User: What surface does this minibinder cover on its target, a MaoC-like domain-containing protein from Alteromonadales?

Target: MYTLGKTFRELTIGEQAGHSKTIAETDVYNFAGITGDFNPVHVDEVFAHSFGLQGRIAHAGIAPAMIAPVIGMKLPGVGSMVLSMEIGFHAPIYIGDTIFAKAEVSAKFADTRQVELTLSWHNQRGELVSDGKAVVLPPKAASKKRLAERLRSLDNTETAQEPRV

Starting binder: GLTLDDVRALFEQYRRVQEASGDEDWSESEIEDDFIEYAKDYADGHFPPGSPEAVRLIELAREFLALRNQ

Predicted structure:
């Protein structure tokens, strides 16, 4: 059984959560495999150098991929829905870079129960690689009660049912 | 001060927000519970914590729901 994340009421402006990861060659190739994006800047070291890069770079999509578990598992957590996301890209991510992704609650909109997160990604050299914002819908306290009641109702129905051939 | 008419307007606003979020299969009991949470969220965004207005809004929201059920 999963515990739902923080509700609108439980979230505080200034709260932060993050995720860091060293970007390995296998991460880039797995992302290429999932997306079909085999642009040679990601998978061909010789081409990347010839193109003027310092080596193969990760897909820009790594940034949203890294922040998704922050939102969905940490802040607000399980049951959150991302409504929108804007991301700016400022520097390439090289294989071997360690990326620090962070989300911070920057605004709360009581009328719609939406929350704005400010997003940042820095590398191990302190450079801002990407930044952005997301608007999210936190889980509702009522959803926990609804789920428990539905599970109880389904259990009672299944124990009383009559089978048909 | 706050009145039952103010709460009625707030409930109409809540219903539009709730419908826009796609939560269409909720029972009346679930809607009422969620409206109370919405009213608390609204109060936190519009009134100081523990203020007379915040407390009064929640009291009126419960009264509104009781009257709505007859």
């Amino acid at each position: 059984m999963y515990t739902l994340g923080k509700t609108f009421r439980e979230l505080t402006i200034g709260e932060q959560a993050g995720h860091s990861k060293t970007i390995a060659e296998t991460d880039v190739y797995n992302f290429a495999g999932i997306t079909g994006d085999f642009n040679p800047v990601h998978v061909d070291e010789v081409f990347a150098h010839s193109f003027g890069l310092q080596g193969r770079i990760a897909h820009a999509g790594i940034a949203p991929a890294m922040i998704a578990p922050v939102i969905g598992m940490k802040l607000p957590g399980v049951g959150s829905m991302v409504l929108s996301m804007e991301i700016g890209f400022h520097a390439p991510i090289y294989i071997g870079d360690t990326i620090f992704a962070k989300a911070e609650v920057s605004a709360k909109f009581a009328d719609t129960r939406q929350v704005e997160l400010t997003l940042s990604w820095h590398n191990q050299r302190g450079e801002l690689v990407s930044d952005g914002k997301a608007v999210v819908l936190p889980p509702k306290a009522a959803s926990k009660k609804r789920l428990a009641e539905r599970l109880r109702s389904l259990d009672n129905t299944e124990t009383a049912q009559e089978p048909r051939v | 001060g706050l009145t039952l008419d103010d709460v009625r307007a707030l409930f109409e606003q809540y219903r539009r927000v709730q419908e826009a979020s796609g939560d269409e299969d909720w029972s009346e009991s679930e809607i009422e519970d969620d409206f109370i949470e919405y009213a608390k969220d609204y109060a936190d965004g519009h009134f100081p914590p523990g203020s007379p207005e915040a407390v009064r809004l929640i009291e009126l929201a419960r009264e509104f729901l009781a009257l709505r059920n007859q």

Model: It covers a largely positive patch that includes target Arg9, Arg113, Lys140, Lys145 and Arg146, along with acidic Asp111. All structures and binding effects here are computed, not measured. Each step edits the parent, the best binder so far.

User: Would aspartate 33 to tyrosine, aspartate 34 to alanine and aspartate 44 to asparagine likely compromise the binder's hold?

Model: Yes, the predicted hold is far weaker. In the parent, Asp33 pairs with target Lys145, Asp34 with target Arg113 and Lys140, and Asp44 with target Arg9. The variant cannot be placed reliably, plausibly because those negative charges are gone.

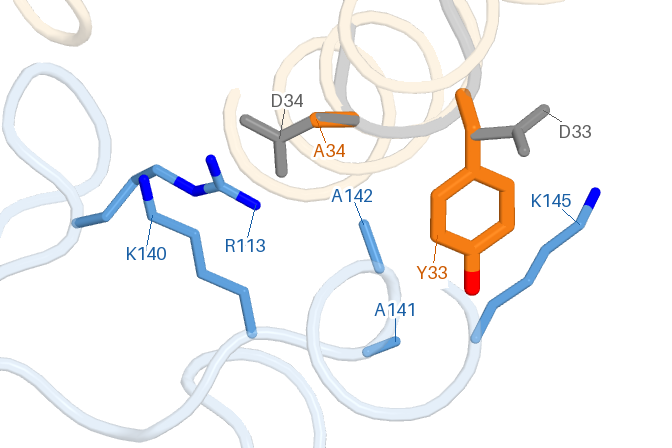
Binder Tyr33 and Ala34 are overlaid on the parent's pose near target Arg113, Lys140 and Lys145, with old side chains gray, new ones orange and target residues blue. In every panel, a dashed line is a polar contact in that particular model; the description keeps to bonds found in a majority of the models.

User: Classify tyrosine 14 to glutamate, aspartate 44 to glutamate and glycine 45 to phenylalanine: enhancing, neutral or detrimental?

Model: Detrimental to predicted affinity. Binder Glu14 gains a salt bridge to target Arg113, Glu44 keeps target Arg9, and Phe45 rests against target Lys108 and Ala110. However, binder Asp34 and Asp41 lose their bridges to target Lys140 and Arg113 respectively, which may outweigh the gains.

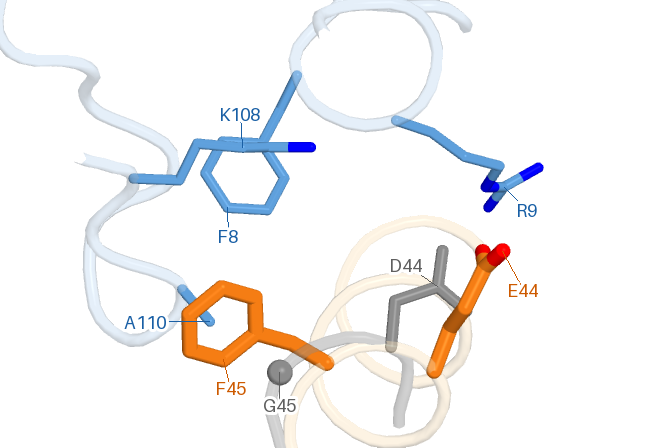
Binder Glu44 and Phe45 appear with target Arg9, Lys108 and Ala110.

User: Do aspartate 41 to tyrosine, aspartate 44 to glutamine and histidine 46 to lysine improve or spoil binding?

Model: They are predicted to spoil it badly, leaving no dependable pose. The parent's Asp41 and Asp44 pair with target Arg113 and Arg9, while its His46 only grazes the surface. Losing acids while adding a lysine probably suits this basic patch poorly.

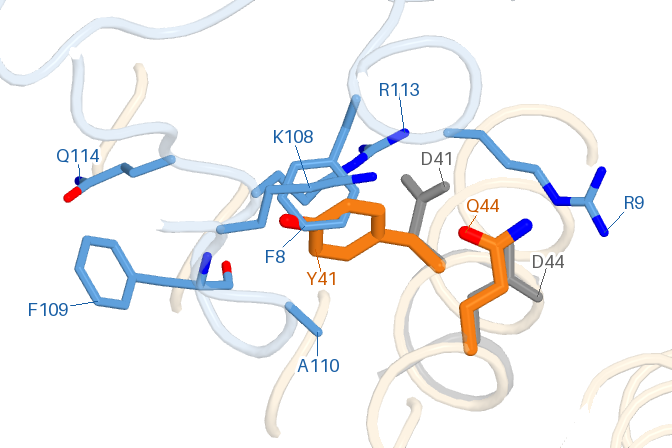
Binder Tyr41 and Gln44 are overlaid on the parent's pose near target Phe8, Arg9 and Arg113.

User: Which direction does binding move with serine 21 to arginine, aspartate 25 to glutamate and aspartate 41 to asparagine?

Model: Downward, in the prediction, and placement becomes uncertain. Binder Ser21 and Asp25 make little contact, but Asp41 meets target Phe8 and Arg113. Asparagine keeps its shape without its charge, and the added arginine may repel target Lys140.

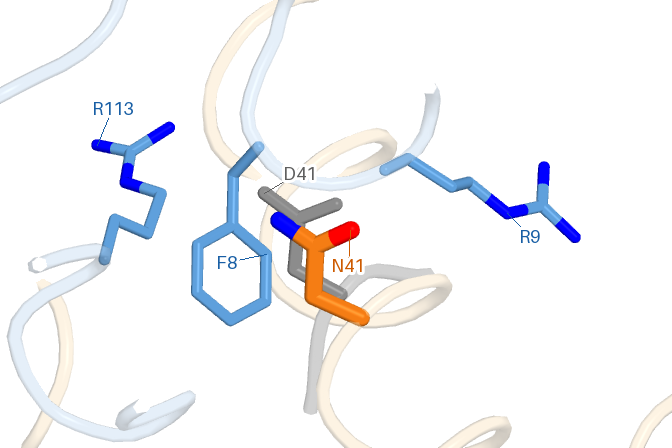
Binder Asn41 appears with target Phe8, Arg9 and Arg113.

User: Tell me whether glutamate 37 to threonine and tyrosine 38 to glutamate affect binding.

Model: They seem to: modelled binding weakens sharply. In the parent's second helix, Glu37 lies against target Ala141, while Tyr38 packs against target Asp111 and Arg113 and hydrogen-bonds to the Asp111 backbone. Either loss could explain why no clear pose emerges.

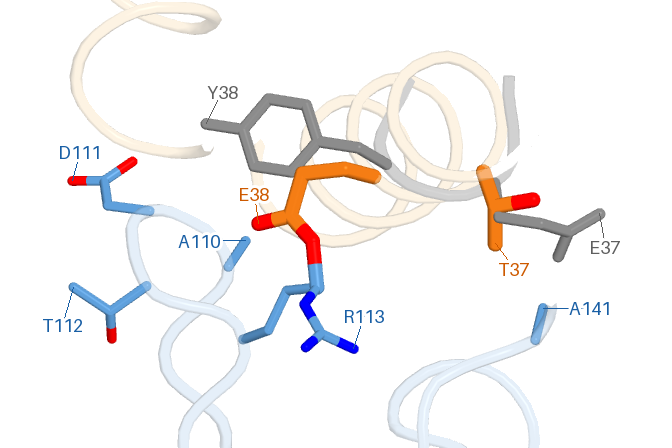
Binder Thr37 and Glu38 appear with target Asp111, Arg113 and Ala141.

User: Do tryptophan 26 to tyrosine, aspartate 34 to glutamate and tyrosine 38 to histidine compromise binding relative to the parent?

Model: Yes, heavily, by the prediction. The parent's loop residue Trp26 covers target Lys140, Ala142 and Arg146. The edits retain rings and an acid, yet no trustworthy pose results, suggesting that size and reach matter.

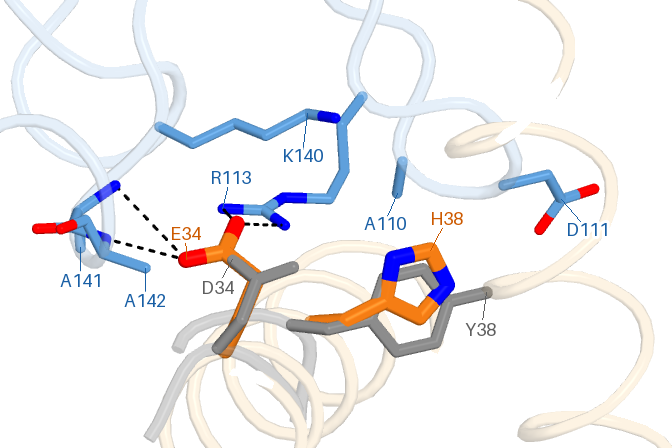
Binder Glu34 and His38 appear with target Asp111, Arg113 and Lys140.

User: Would glutamate 30 to glutamine, aspartate 34 to glutamate and tyrosine 38 to methionine likely loosen the hold?

Model: Yes, a much looser hold is expected. Glutamine cannot reproduce binder Glu30's salt bridge to target Arg146, and methionine lacks tyrosine's ring and hydroxyl. The new contacts are unresolved.

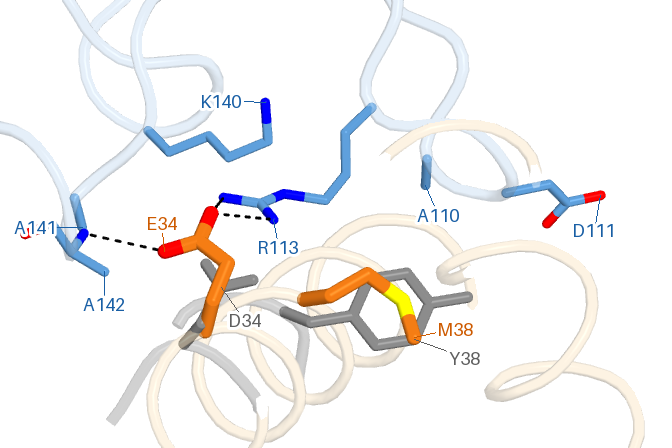
Binder Glu34 and Met38 appear with target Asp111, Arg113 and Lys140.

User: Classify the effect of glutamate 37 to tyrosine, tyrosine 38 to methionine and glycine 45 to arginine.

Model: Strongly detrimental, as computed, with no settled placement. The binder again gives up the ring lying against target Asp111 and Arg113, and it becomes more positive. Both may contribute.

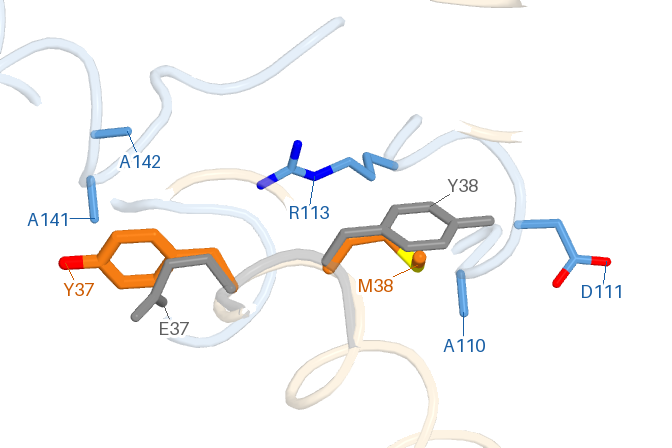
Binder Tyr37 and Met38 are overlaid on the parent's pose near target Asp111, Arg113 and Ala141.

User: Do tyrosine 38 to aspartate, lysine 40 to leucine and tyrosine 42 to arginine tend to improve or spoil binding?

Model: They spoil predicted binding. Both parent tyrosines touch target Asp111, and binder Lys40 lies against target Arg9. The new pose is doubtful, but swapping a ring for an acid beside target Asp111 could introduce repulsion.

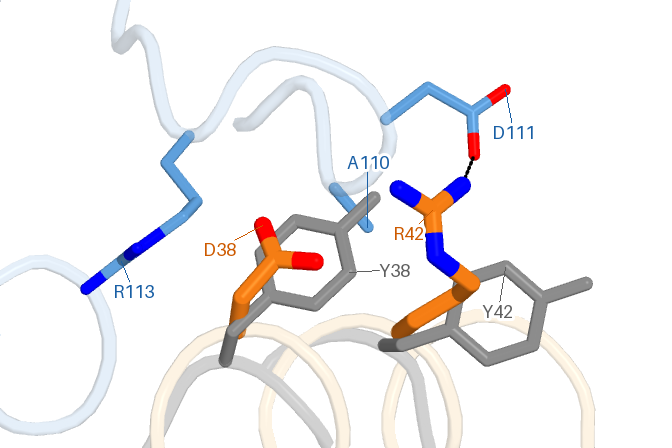
Binder Asp38 and Arg42 appear with target Ala110, Asp111 and Arg113.

User: Where does binding move with aspartate 23 to glutamate, aspartate 34 to glutamine and aspartate 44 to glutamine?

Model: Far downward, as modelled, without a reliable pose. Binder position 23, which pairs with target Lys140 in the parent, stays acidic. The likelier cause is the glutamines, which cannot form salt bridges with target Arg113, Lys140 or Arg9.

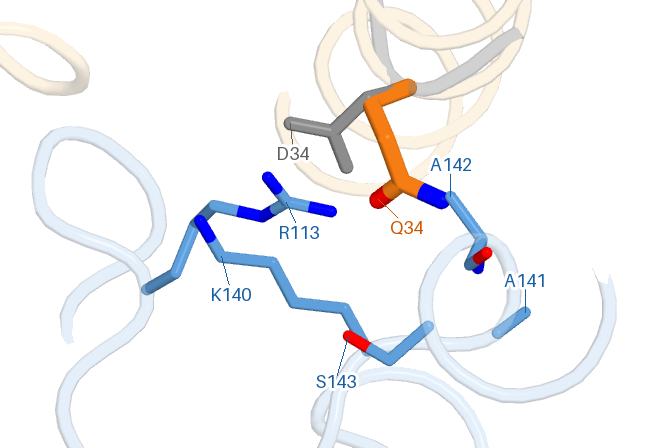
Binder Gln34 is overlaid on the parent's pose near target Arg113 and Lys140.

User: Tell me whether tryptophan 26 to aspartate and glutamate 30 to tryptophan affect binding.

Model: They don't appear to: predicted binding is about level, so the parent stays. Binder Asp26 finds no lasting contact, and Asp34 loses its bridge to target Lys140. Binder Trp30 gives up pairing with target Arg146 but takes over the packing against Lys140 and Ala142, perhaps compensating.

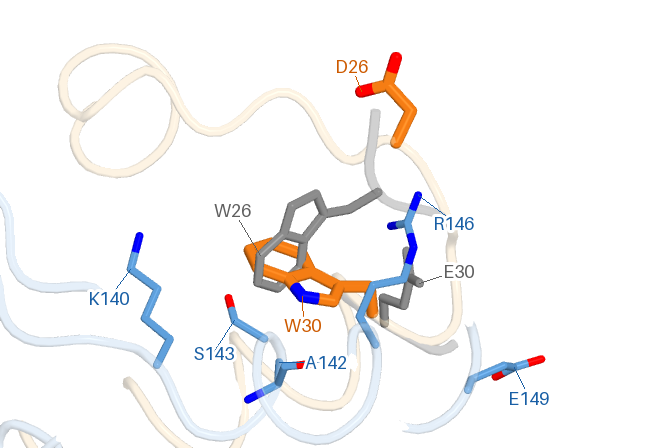
Binder Asp26 and Trp30 appear with target Lys140, Ala142 and Arg146.

User: Do serine 21 to tyrosine and lysine 40 to leucine compromise binding relative to the parent?

Model: No, they are a predicted improvement, and both carry forward. Where serine hardly reaches from the first helix, binder Tyr21 packs against target Leu137 and Lys140 and hydrogen-bonds to the backbone of target Pro138. Binder Leu40 removes a positive charge beside target Arg9 and makes a backbone hydrogen bond to it. Either edit could be responsible.

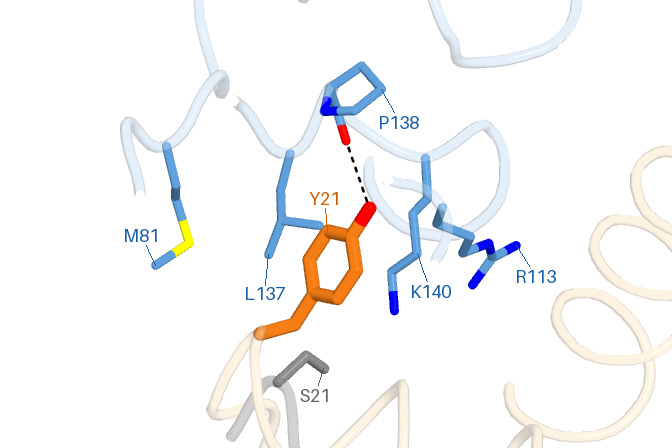
Binder Tyr21 appears with target Leu137, Pro138 and Lys140.

User: Would valine 17 to isoleucine, glutamine 18 to glutamate and glycine 45 to aspartate likely compromise the hold?

Model: Unlikely; the predicted hold tightens, making this the parent. Binder Gln18 only brushes target Lys140, whereas Glu18 bridges it and Arg113, a plausible source of the gain. Binder Ile17 still touches target Thr112, and Asp45 meets target Ala110, though near the like-charged Asp111. Meanwhile, binder Asp23 loses target Lys140.

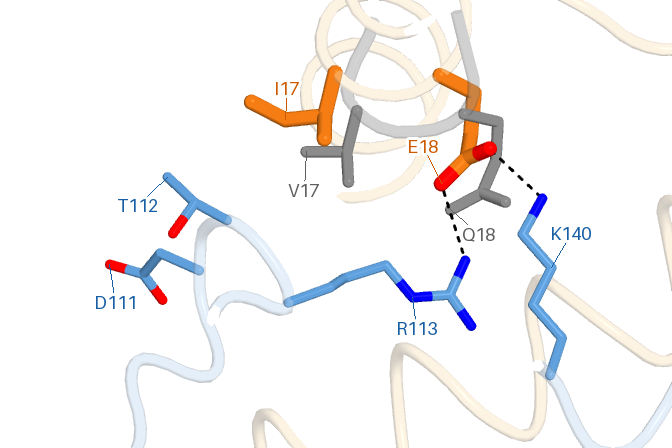
Binder Ile17 and Glu18 appear with target Thr112, Arg113 and Lys140.

User: Are glutamate 18 to tryptophan and glutamate 37 to tryptophan together enhancing, neutral or detrimental?

Model: Severely detrimental to computed affinity. In this parent both glutamates pair with target Arg113, and Glu18 also with target Lys140. Bulky neutral rings cannot replace that attraction, which may be why no convincing pose appears.

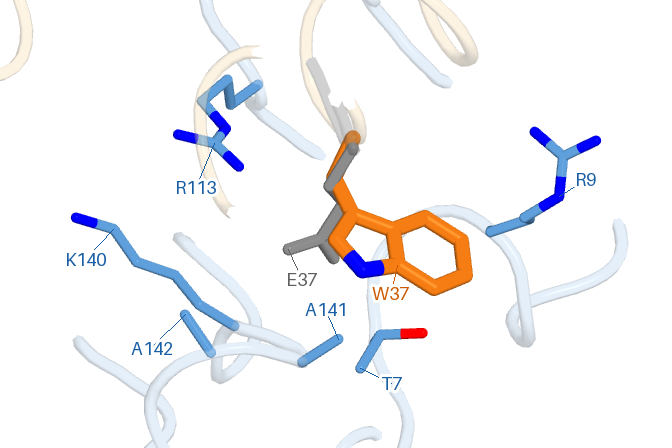
Binder Trp37 is overlaid on the parent's pose near target Arg113 and Ala141.

User: Do isoleucine 17 to valine, aspartate 23 to glutamate and glutamate 24 to threonine improve or spoil binding?

Model: They improve predicted binding, and all are kept. Binder Val17 touches target Thr112 as isoleucine does, and binder position 24 has no stable contact either way. In the binder's loop, Glu23 restores the bridge to target Lys140, probably through its longer reach.

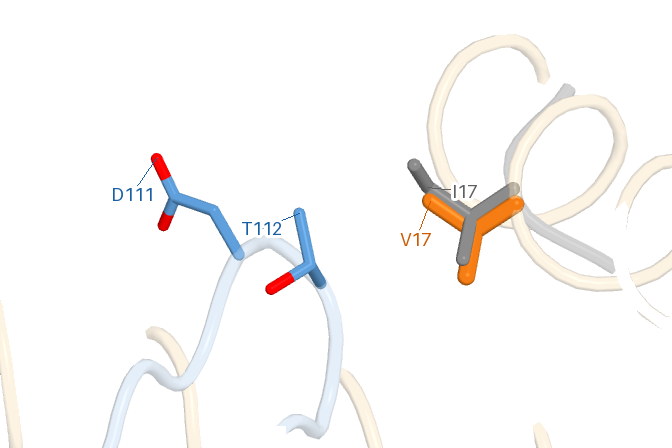
Binder Val17 appears with target Asp111 and Thr112.

User: Which way does binding move with valine 17 to leucine, glutamate 30 to tryptophan and aspartate 34 to valine?

Model: Steeply downward in the prediction, with placement unclear. The edits remove acids that pair with target Arg146, Arg113 and Lys140. Binder Trp30 is tolerated earlier, albeit with Trp26 replaced, so losing Asp34 is the stronger suspect.

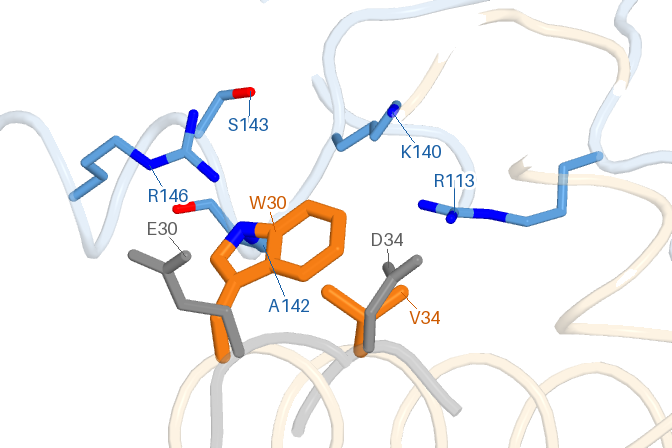
Binder Trp30 and Val34 appear with target Arg113, Lys140 and Arg146.

User: Tell me whether glutamine 13 to aspartate and glutamate 30 to histidine affect binding.

Model: They seem to: predicted binding weakens greatly. Binder His30 trades the salt bridge with target Arg146 for a hydrogen bond to target Glu149. Binder Asp13 lacks glutamine's faint contact with target Asp111, and binder Tyr42 loses its packing there. These changes don't fully explain so large a drop.

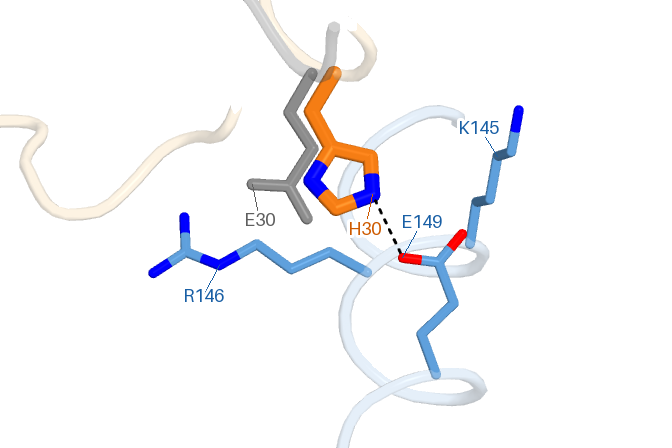
Binder His30 appears with target Lys145, Arg146 and Glu149.

User: Do aspartate 34 to isoleucine and aspartate 44 to glutamate compromise binding relative to the parent?

Model: Yes, modelled binding is far poorer, with no secure pose. Binder Glu44 keeps the charge suited to target Arg9, so losing Asp34's bridges to target Arg113 and Lys140 seems the likelier cause.

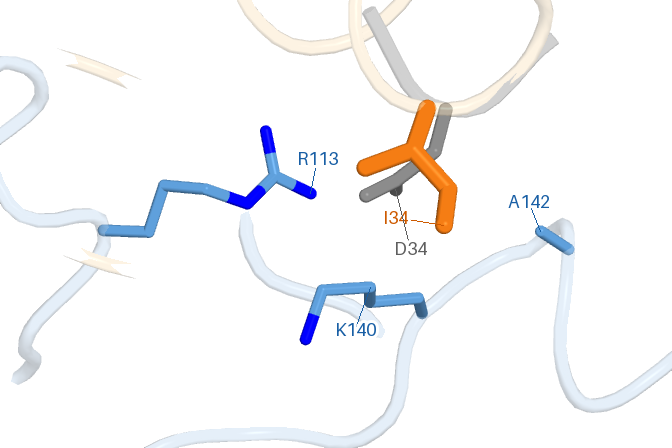
Binder Ile34 appears with target Arg113, Lys140 and Ala142.

User: Which design is best overall?

Model: The one carrying glutamine 18 to glutamate, serine 21 to tyrosine, aspartate 23 to glutamate, glutamate 24 to threonine, lysine 40 to leucine and glycine 45 to aspartate. Its interface is confidently modelled, and its predicted binding is far better than the start's.

Final binder: GLTLDDVRALFEQYRRVEEAYGETDWSESEIEDDFIEYALDYADDHFPPGSPEAVRLIELAREFLALRNQ

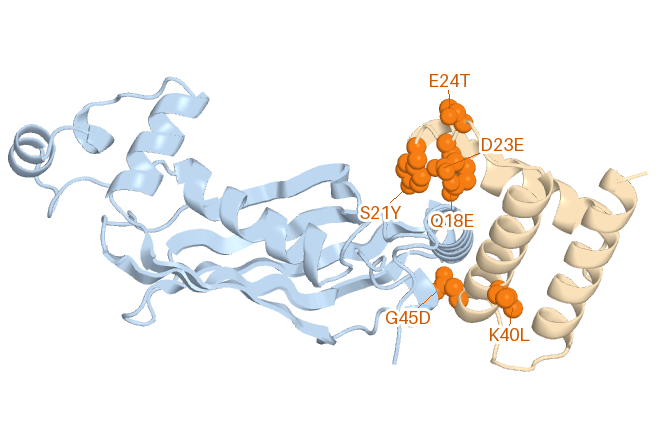
The final complex shows the target pale blue, the binder pale orange and side chains differing from the start as orange spheres.

User: What does this target want from a binder?

Model: The predictions favor acids that reach its basic side chains: binder Glu18 and Asp34 for target Arg113 and Lys140, Glu23 for target Lys140, Asp25 and Glu30 for target Arg146, Asp33 for target Lys145, and Asp41 and Asp44 for target Arg9.

They also favor aromatic packing: binder Tyr21 against target Leu83 and Leu137, with hydrogen bonds to target Gln114 and the Thr112 backbone, a tryptophan over target Lys140 and Ala142, and binder Tyr38 and Tyr42 against target Asp111.

They argue against adding positive charge or replacing binder Asp34, Tyr38 or Asp41. Every step doing so fares worse, although the edits always come in groups, so no single residue's contribution is isolated.